The starting design was an antibody Fv modelled against a phage integrase SAM-like domain-containing protein from Parabacteroides. It sat over a loop of the target, with the light chain reaching onto the neighbouring helices.

Target sequence (possibly one domain of the protein): MDEKDLVEGIREYISLLQKEGRYSSAKSYQDAMNSFIRYSGTDRIPYTYINKDTLRRYEAYLLEKGCMRNTVSTYIRRLRCIY

Starting design: VH: QVQLQESGPGLVAPSQSLSITCTVSGFSLTYFTDNWVRQPPGKGLEWLGMISYGGSTSYNSALKSRLSISKDNSKSQVFLKMNSLHTDDTARYYCARFGIGGRYYWGQGTTVTVSS VL: DIVLTQSPASLSASVGETVTITCRASGNIYNYFAWYQQKQGKSPQLLVYYAYFLKDGVPSRFSGSGSGTQYSLKINSLQPDDFGSYYCQHRHRGQTFGGGTKLEIK

Computed backbone of the complex, before any changes:
């Protein structure tokens, strides 16, 4: 049986937030998830891929694409909460 | 230039085993999955199985009892073994590597014919 | 196992036309879904992952959509290079390919 990966974990947490009526928080996680899937170029992302180095590279990617620092900080925080 | 190259036996007799090697050159990723896919002549794609970066395997449930996937990271090689061949196993066999960072590569495929 | 039913099996169209290929899953696959293009005699190439993200280098006239059990690939303004075979694939609790769609020049 395949182990749960990062995307599955985020989707489950989004579902939980939605069931609790926390739609703004769920949207924030959805945006972070979509951004990271696009960055990674794949939807199968093991939890072991997330570490300080990969998050630094992702942060640099977002800044290079012109994302505002507040957006970058939010996406990084959301990914850290999940792993 | 990054390449995946399949190397297999060409012709194999029924009831024997098939071994195919996928060799990756010009490629250095720490996170990827290696997949095996076959395509019988004039037919569609059939997923056979995969091996993850960490060595975990997953197989097509219909073929699972006959399949084994392994790898040698020091040689950048991935191996497919299929036992108890039948003429219906005649196909072009592909290896494909999916890495993080948008890196998706397919080999050219190698044809295996199962015939007496 | 989840079964993918891809339609149509073949499709004829002219350069400049817009076409849509569909794929229905026998169970929810939560957007773990991809589209591939295969030209005759060549290896398959990824077009779309996670139902709607284009792989880098794929022209924007390709688009994927759908959720749950219903997914589609749309190709606007067909170019000569777009003719070939197309396959859907799910990657949820196992993997399977759809039966394929052969897109031919009219």
């Amino acid at each position: 049986m395949d182990e749960k990966d990062l995307v599955e974990g985020i989707r489950e947490y989004i579902s939980l937030l939605q069931k609790e009526g926390r739609y703004s928080s769920a949207k924030s996680y959805q945006d972070a998830m979509n951004s990271f899937i696009r960055y990674s170029g794949t939807d199968r992302i093991p939890y072991t891929y997330i570490n300080k180095d990969t998050l630094r590279r992702y942060e640099a990617y977002l800044l290079e694409k012109g994302c505002m620092r507040n957006t970058v900080s939010t996406y990084i925080r959301r990914l850290r909460c999940i792993y | 230039q990054v390449q995946l190259q399949e190397s297999g036996p060409g012709l194999v007799a029924p009831s024997q085993s098939l071994s195919i090697t996928c060799t990756v050159s010009g490629f250095s990723l720490t996170y990827f999955t290696d997949n095996w896919v076959r395509q019988p002549p004039g037919k569609g794609l059939e997923w056979l199985g995969m091996i993850s970066y960490g060595g975990s395997t997953s197989y097509n449930s219909a073929l699972k009892s006959r399949l084994s996937i392994s790898k040698d990271n020091s040689k950048s090689q991935v191996f497919l073994k299929m036992n108890s061949l039948h003429t219906d196993d005649t196909a072009r066999y592909y290896c494909a590597r999916f890495g993080i960072g948008g890196r998706y590569y397919w080999g050219q495929g190698t044809t295996v014919t199962v015939s007496s | 196992d989840i079964v993918l039913t891809q339609s149509p099996a073949s499709l004829s169209a002219s350069v400049g036309e817009t076409v849509t290929i569909t794929c229905r899953a026998s169970g929810n696959i939560y957007n773990y879904f991809a589209w591939y293009q295969q030209k005759q005699g060549k290896s398959p190439q990824l077009l779309v992952y996670y139902a709607y993200f284009l792989k880098d280098g794929v022209p924007s006239r390709f688009s994927g959509s759908g959720s749950g059990t219903q997914y589609s690939l749309k190709i606007n303004s067909l170019q000569p290079d777009d003719f070939g075979s197309y396959y859907c694939q799910h990657r949820h609790r196992g993997q399977t390919f759809g039966g394929g769609t052969k897109l031919e020049i009219k």

Numbering is sequential along each chain and follows no antibody scheme. Heavy-chain CDR3 lay along the target's Ser40 to Thr42 and reached its Ile45 and Tyr49, while heavy-chain CDR1 covered its Pro46, Thr48 and Tyr49. Light-chain aromatics rested around target Val7, Arg11 and Ile37, and light-chain Arg91 and Arg93 formed salt bridges with target Asp43 and Glu8, respectively. All structures and effects here were computed from predicted interfaces, and none was measured.

The first design changed heavy-chain glycine 102 to arginine. The glycine had made a backbone-to-backbone hydrogen bond with target Ser40. This was predicted to diminish binding greatly. No reliable bound arrangement emerged, so the reason can only be inferred: a long, charged side chain may fit poorly where the two backbones approach so closely. The starting sequence remained the working design.

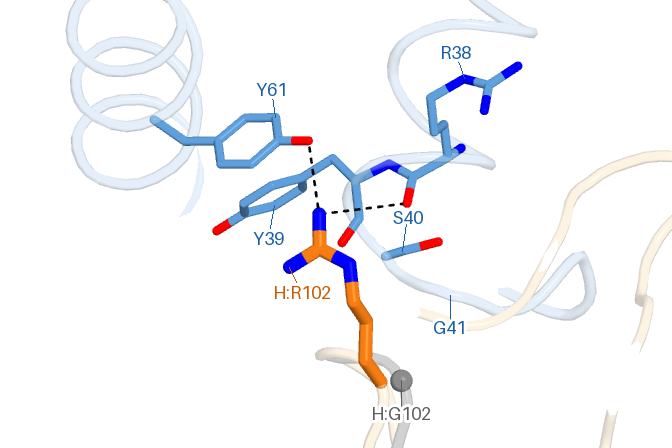
Heavy-chain glycine 102 to arginine near target Ser40 and Gly41, with the old residue gray, the new one orange and the target's residues blue. Dashes in these pictures mark polar contacts in a single prediction; some don't hold up in repeat predictions, and the text doesn't count them.

The next design changed light-chain glycine 94 to arginine, at a CDR3 position that only grazed target Asp2. Affinity was expected to stay about the same, and the change was not kept. The arginine found no lasting partner, which probably explains why its charge brought no benefit. Elsewhere, heavy-chain Ile100 gained contact with target Pro46, while heavy-chain Tyr104 lost its packing against target Thr42 and light-chain Arg91 lost its backbone hydrogen bond to target Arg44.

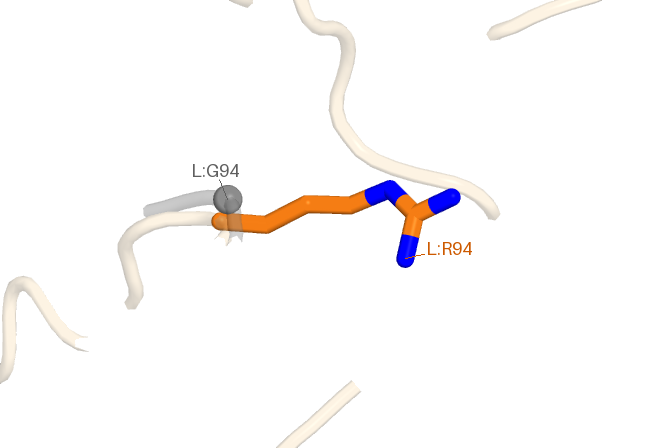
Light-chain glycine 94 to arginine, with no target residue near enough to be drawn.

Then came heavy-chain tyrosine 104 to histidine. This CDR3 tyrosine had rested against target Gly41 and Thr42 and hydrogen-bonded to both. The design was expected to be a weaker binder and was dropped. Its placement on the target was uncertain, but the smaller histidine ring plausibly could not match tyrosine's reach and packing surface.

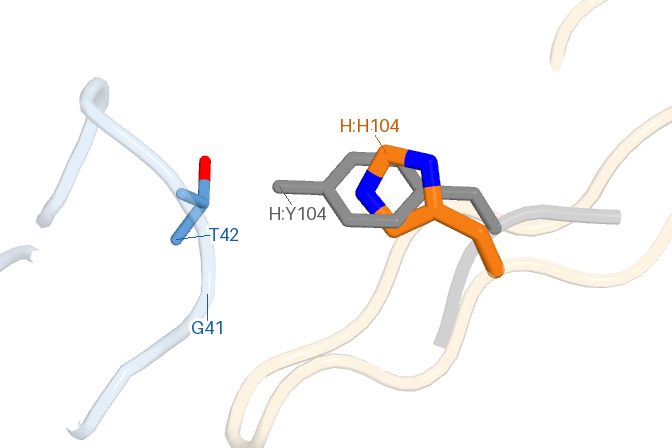
Heavy-chain tyrosine 104 to histidine, beside target Gly41 and Thr42.

Another design changed heavy-chain glycine 101 to asparagine and glycine 102 to asparagine. Both glycines had hydrogen-bonded through their backbones to that of target Ser40. The pair was expected to reduce affinity and was set aside. No dependable complex was obtained. Asparagine can adopt some of glycine's unusual backbone angles, but it may still have crowded this turn at either position.

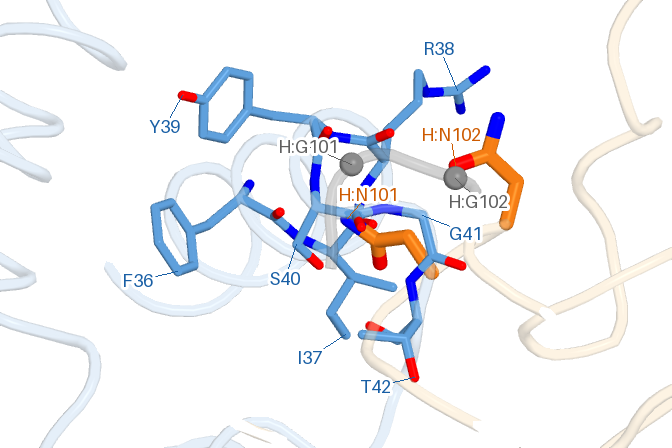
Heavy-chain glycines 101 and 102 to asparagine, overlaid on the earlier pose near target Tyr39, Ser40 and Gly41.

On the light chain, one design combined tyrosine 32 to lysine, tyrosine 49 to glutamate, tyrosine 50 to serine and histidine 92 to valine. Tyr32 had covered target Val7, Glu8, Arg11, Asp43 and Arg44. Tyr49 and Tyr50 had shared target Ile37 and hydrogen-bonded to the surface around it, while His92 only brushed target Glu8 and Arg44. The result was expected to be a much weaker binder and was discarded. It could not be placed with confidence. Losing so much aromatic surface is a likely cause, though no single change can be blamed.

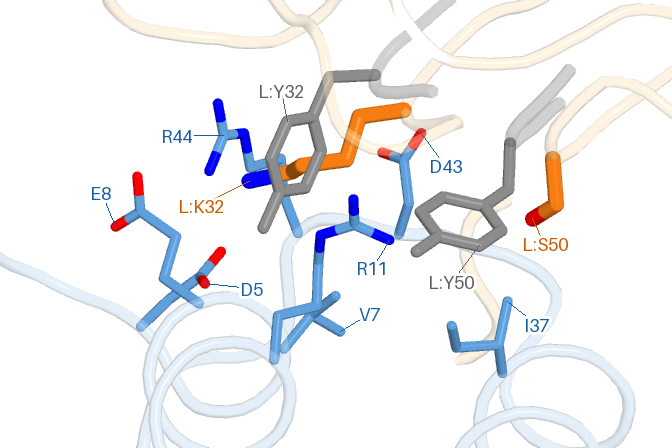
Light-chain tyrosine 32 to lysine and tyrosine 50 to serine, overlaid on the earlier pose near target Val7, Arg11, Ile37 and Asp43.

The following design paired heavy-chain isoleucine 100 to proline with light-chain tyrosine 30 to phenylalanine. The isoleucine had touched target Ser40, Thr42, Ile45 and Tyr49, and the tyrosine had leaned on target Arg11. Together they were predicted to boost binding, and this became the working design. The proline met target Thr42 and Tyr49, the phenylalanine stayed on target Arg11, and heavy-chain Tyr31 lost its hydrogen bond to the backbone of target Thr48. These contacts do not explain the gain. Proline may have steadied the CDR3 loop, but neither change was tested alone.

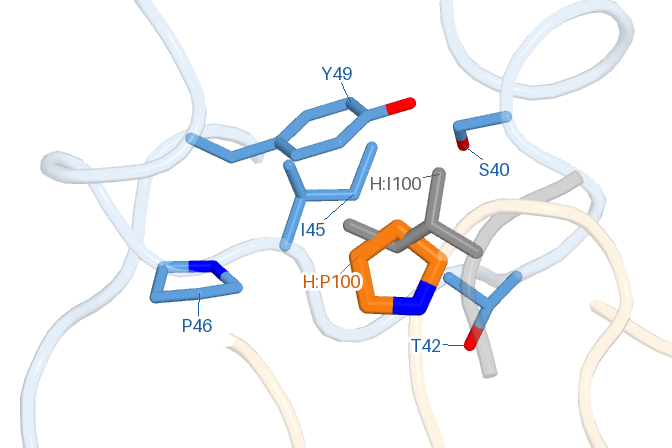
Heavy-chain isoleucine 100 to proline, among target Thr42, Ile45, Pro46 and Tyr49.

Next, heavy-chain tyrosine 31 was changed to proline. In the working design, this CDR1 tyrosine lay against target Thr48 and Tyr49. The change was expected to enhance affinity and was carried forward. The proline settled against target Pro46 and Tyr49, and heavy-chain Thr30 also reached that tyrosine. Hydrogen bonds appeared from light-chain Tyr32 to target Asp5 and from the backbone of light-chain Phe33 to target Asp43, while heavy-chain Tyr104 lost its bond to target Gly41. A compact ring may have let the whole Fv seat more snugly.

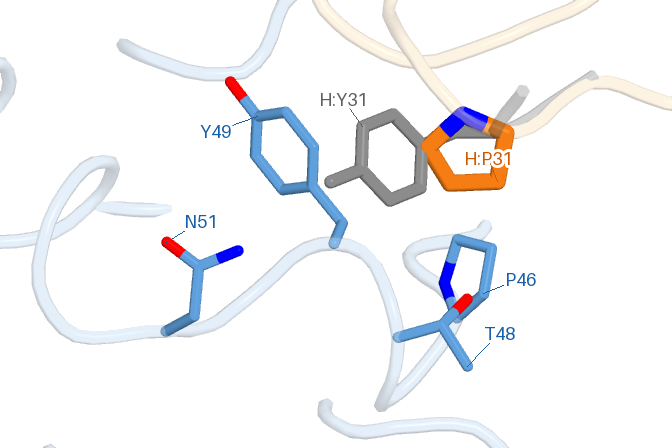
Heavy-chain tyrosine 31 to proline, beside target Pro46, Thr48 and Tyr49.

With both prolines in place, a design changed light-chain tyrosine 50 to leucine. The CDR2 tyrosine had contacted target Val7, Ile37 and Asp43 and hydrogen-bonded to target Arg11. This was predicted to diminish binding sharply, so the tyrosine stayed. The modelled complex was unreliable. Since leucine is also hydrophobic, the result suggests that this spot favors a broad aromatic face.

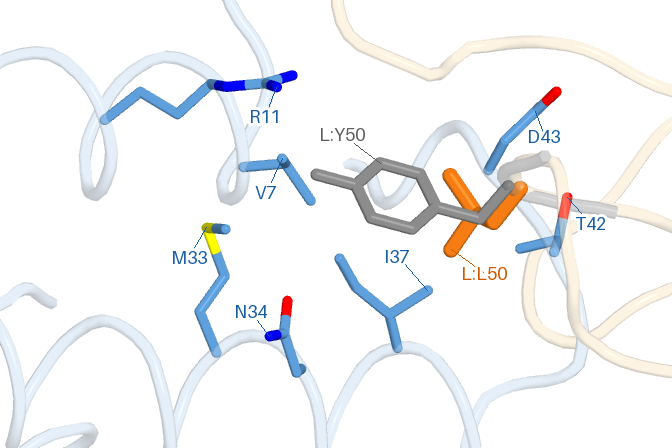
Light-chain tyrosine 50 to leucine, overlaid on the earlier pose near target Val7, Arg11, Ile37 and Asp43.

The neighbouring framework position was changed next, light-chain tyrosine 49 to valine. Its ring had spanned target Ile37, Arg38, Gly41 and Thr42, with a hydrogen bond to that arginine's backbone. This design was expected to be a far weaker binder and was not kept. No clear binding mode was found, and the short, branched valine probably could not cover the same stretch.

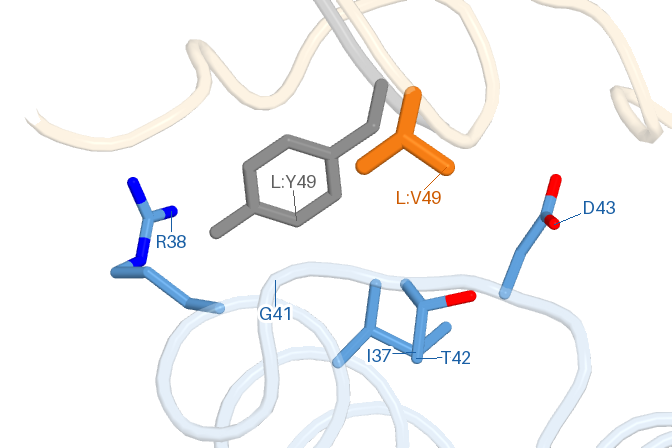
Light-chain tyrosine 49 to valine, facing target Ile37, Arg38, Gly41 and Thr42.

Another design changed heavy-chain tyrosine 104 to glycine. By this point the tyrosine's packing and hydrogen bond both involved target Thr42. The change was expected to reduce affinity greatly and was rejected. There was no trustworthy complex to inspect, but the result agreed with the milder loss for histidine: a smaller ring may have retained some support, whereas glycine offered none.

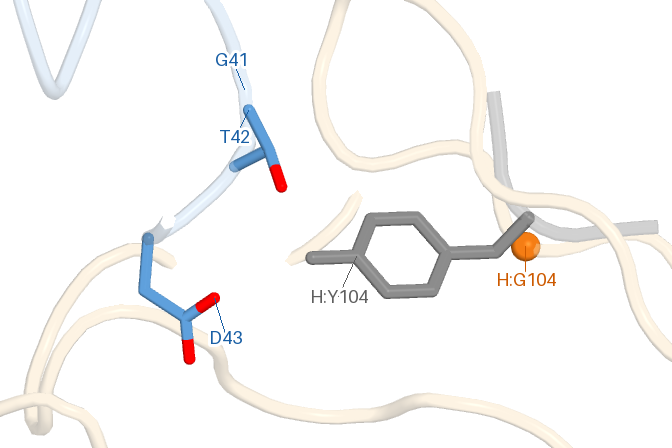
Heavy-chain tyrosine 104 to glycine, overlaid on the earlier pose near target Gly41, Thr42 and Asp43.

Heavy-chain glycine 101 to arginine was then combined with light-chain phenylalanine 30 to serine. The glycine had bonded to the backbone of target Ser40, and the phenylalanine had rested on target Arg11. The combination was predicted to diminish binding severely, and the working design stood. The variant's position was unresolved. Crowding in the heavy-chain turn, loss of the light-chain ring, or both could have been responsible.

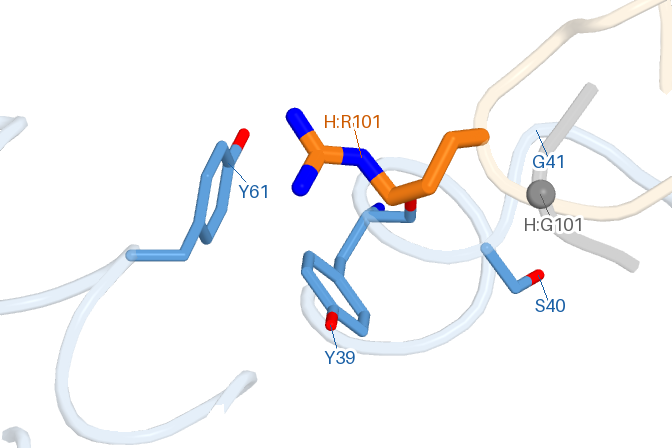
Heavy-chain glycine 101 to arginine, near target Tyr39, Ser40, Gly41 and Tyr61.

The next design changed heavy-chain glycine 99 to glutamine, proline 100 to phenylalanine and glycine 102 to histidine, along with light-chain tyrosine 32 to glutamate. On the heavy chain, Gly99 had skimmed target Thr42, Pro100 had contacted target Thr42, Pro46 and Tyr49, and Gly102 had bonded to target Ser40. Light-chain Tyr32 had covered target Val7, Asp43 and Arg44, with hydrogen bonds to target Asp5 and Glu8. This was expected to be a much weaker binder and was dropped. It gave no convincing complex. Added bulk may have distorted the loop, and the glutamate may have been repelled by the target's nearby acids.

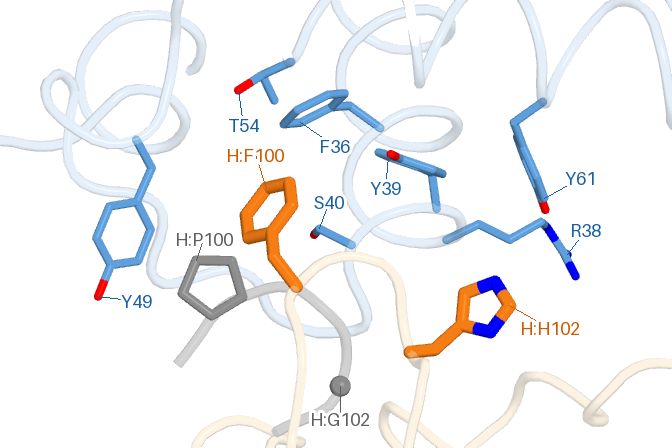
Heavy-chain proline 100 to phenylalanine and glycine 102 to histidine, near target Tyr39, Ser40 and Tyr49.

Heavy-chain glycine 99 to histidine came next, with light-chain arginine 93 to tyrosine. The glycine had made only glancing contact with target Thr42, while the arginine had formed a salt bridge with target Glu8. These changes were expected to reduce affinity substantially and were not retained. The binding geometry was uncertain. Tyrosine cannot replace the charge pairing, and histidine may have strained the loop, but the two effects could not be separated.

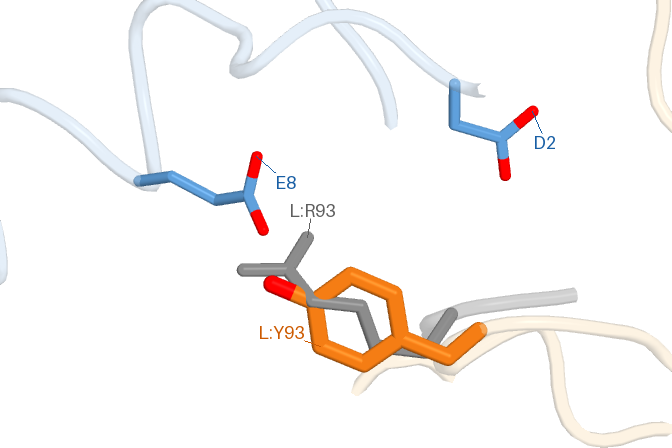
Light-chain arginine 93 to tyrosine, overlaid on the earlier pose near target Asp2 and Glu8.

Heavy-chain glycine 102 to histidine was then tried alone, at a residue whose contact had been the backbone hydrogen bond with target Ser40. It was predicted to diminish binding, and the glycine stayed. The histidine kept that bond, added one to the backbone of target Tyr39, and touched target Ser40 and Gly41. However, light-chain Tyr49 and Arg91 lost their hydrogen bonds to target Arg38 and Arg44, respectively. Making room for a side chain here may have shifted the light chain, costing more than the local contacts gained.

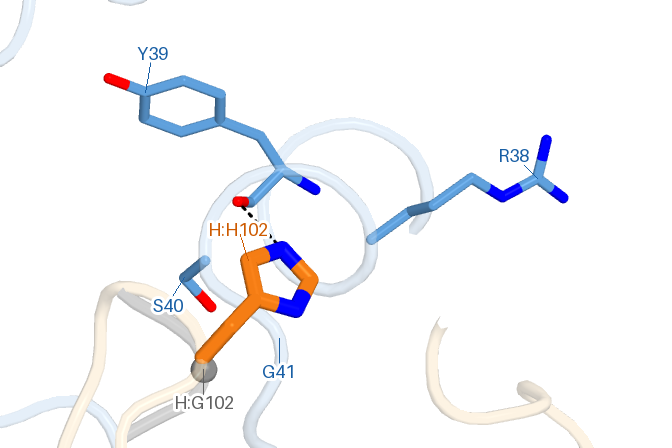
Heavy-chain glycine 102 to histidine, beside target Arg38, Tyr39, Ser40 and Gly41.

A further design joined heavy-chain glycine 99 to glutamate with light-chain phenylalanine 53 to asparagine, arginine 93 to lysine and glycine 94 to proline. Heavy-chain Gly99 had just reached target Thr42. On the light chain, Phe53 had covered target Asn34, Ile37 and Arg38, Arg93 had paired with target Glu8, and Gly94 by now had a backbone hydrogen bond to target Asp2. The design was expected to be a far weaker binder and was set aside.

Neither the glutamate nor the proline held a contact, and the asparagine met only target Arg38. The lysine preserved the salt bridge but sat near the like charge of target Arg44. Heavy-chain Tyr104 lost its packing on target Thr42, and light-chain Tyr32 and Phe33 lost their bonds to target Asp5 and Asp43. Reduced helix coverage and charge repulsion may both have contributed.

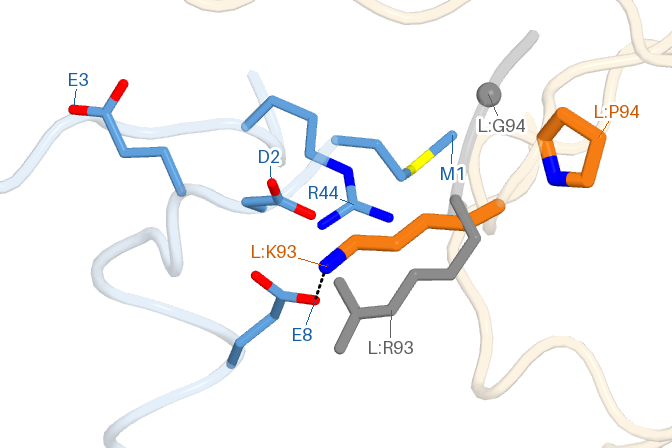
Light-chain arginine 93 to lysine and glycine 94 to proline, near target Asp2, Glu8 and Arg44.

Another design joined heavy-chain threonine 33 to aspartate with light-chain phenylalanine 30 to tyrosine, tyrosine 49 to phenylalanine and tyrosine 50 to tryptophan. The threonine had lacked a stable partner. On the light chain, Phe30 had rested on target Arg11, while Tyr49 and Tyr50 had packed around target Ile37 and hydrogen-bonded to target Arg38 and Arg11, respectively. This was expected to be a stronger binder and became the working design.

The aspartate formed a salt bridge with target Arg44, and the restored tyrosine stayed on target Arg11. Light-chain Phe49 kept its predecessor's packing without the hydrogen bond, and light-chain Trp50 covered target Val7, Ile37 and Asp43 while bonding to target Asn34. Heavy-chain Ser52 gained a hydrogen bond to target Glu3, and heavy-chain Tyr53 reached target Arg44 and Pro46. Light-chain Tyr32 gave up its contacts with target Asp5, Glu8 and Arg44. The new charge pair and wider heavy-chain contact plausibly helped, though no change was isolated.

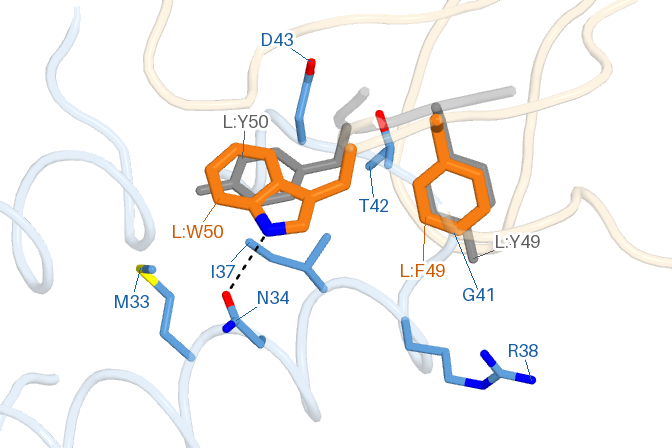
Light-chain tyrosine 50 to tryptophan and tyrosine 49 to phenylalanine, against target Asn34, Ile37, Arg38 and Asp43.

That design was the best overall and was expected to be a much stronger binder than the start. It carried heavy-chain Pro31, Asp33 and Pro100 and light-chain Phe49 and Trp50, with light-chain position 30 back at tyrosine.

Final design: VH: QVQLQESGPGLVAPSQSLSITCTVSGFSLTPFDDNWVRQPPGKGLEWLGMISYGGSTSYNSALKSRLSISKDNSKSQVFLKMNSLHTDDTARYYCARFGPGGRYYWGQGTTVTVSS VL: DIVLTQSPASLSASVGETVTITCRASGNIYNYFAWYQQKQGKSPQLLVFWAYFLKDGVPSRFSGSGSGTQYSLKINSLQPDDFGSYYCQHRHRGQTFGGGTKLEIK

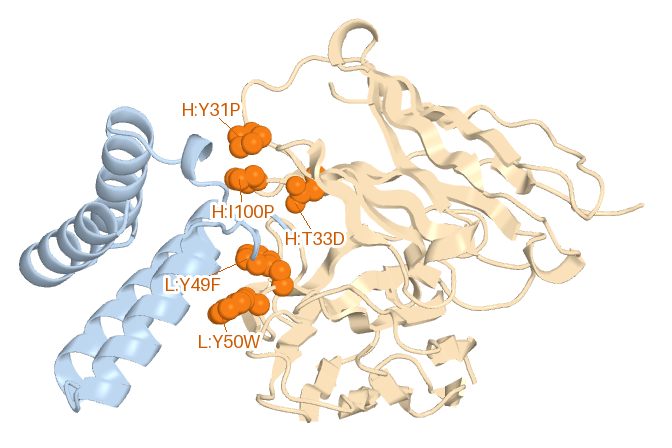
The whole final complex, with the target pale blue, the binder pale orange and the side chains that differ from the start as orange spheres.

For this target, the predictions favored aromatic rings at light-chain positions 49 and 50, around target Ile37, and tyrosine at heavy-chain position 104, against target Thr42. The best design also kept rings at light-chain positions 30, 32 and 53, though these were only changed in combinations. On the heavy chain, the predictions favored compact prolines at 31 and, less certainly, 100 against target Pro46 and Tyr49, with glycines at 101 and 102 meeting the backbone of target Ser40. Complementary charges completed the modelled interface: heavy-chain Asp33 with target Arg44, and light-chain Arg91 with target Asp43. The predictions argued against adding side chains to the glycine turn, shrinking heavy-chain Tyr104, or replacing the central light-chain rings with aliphatic or polar residues.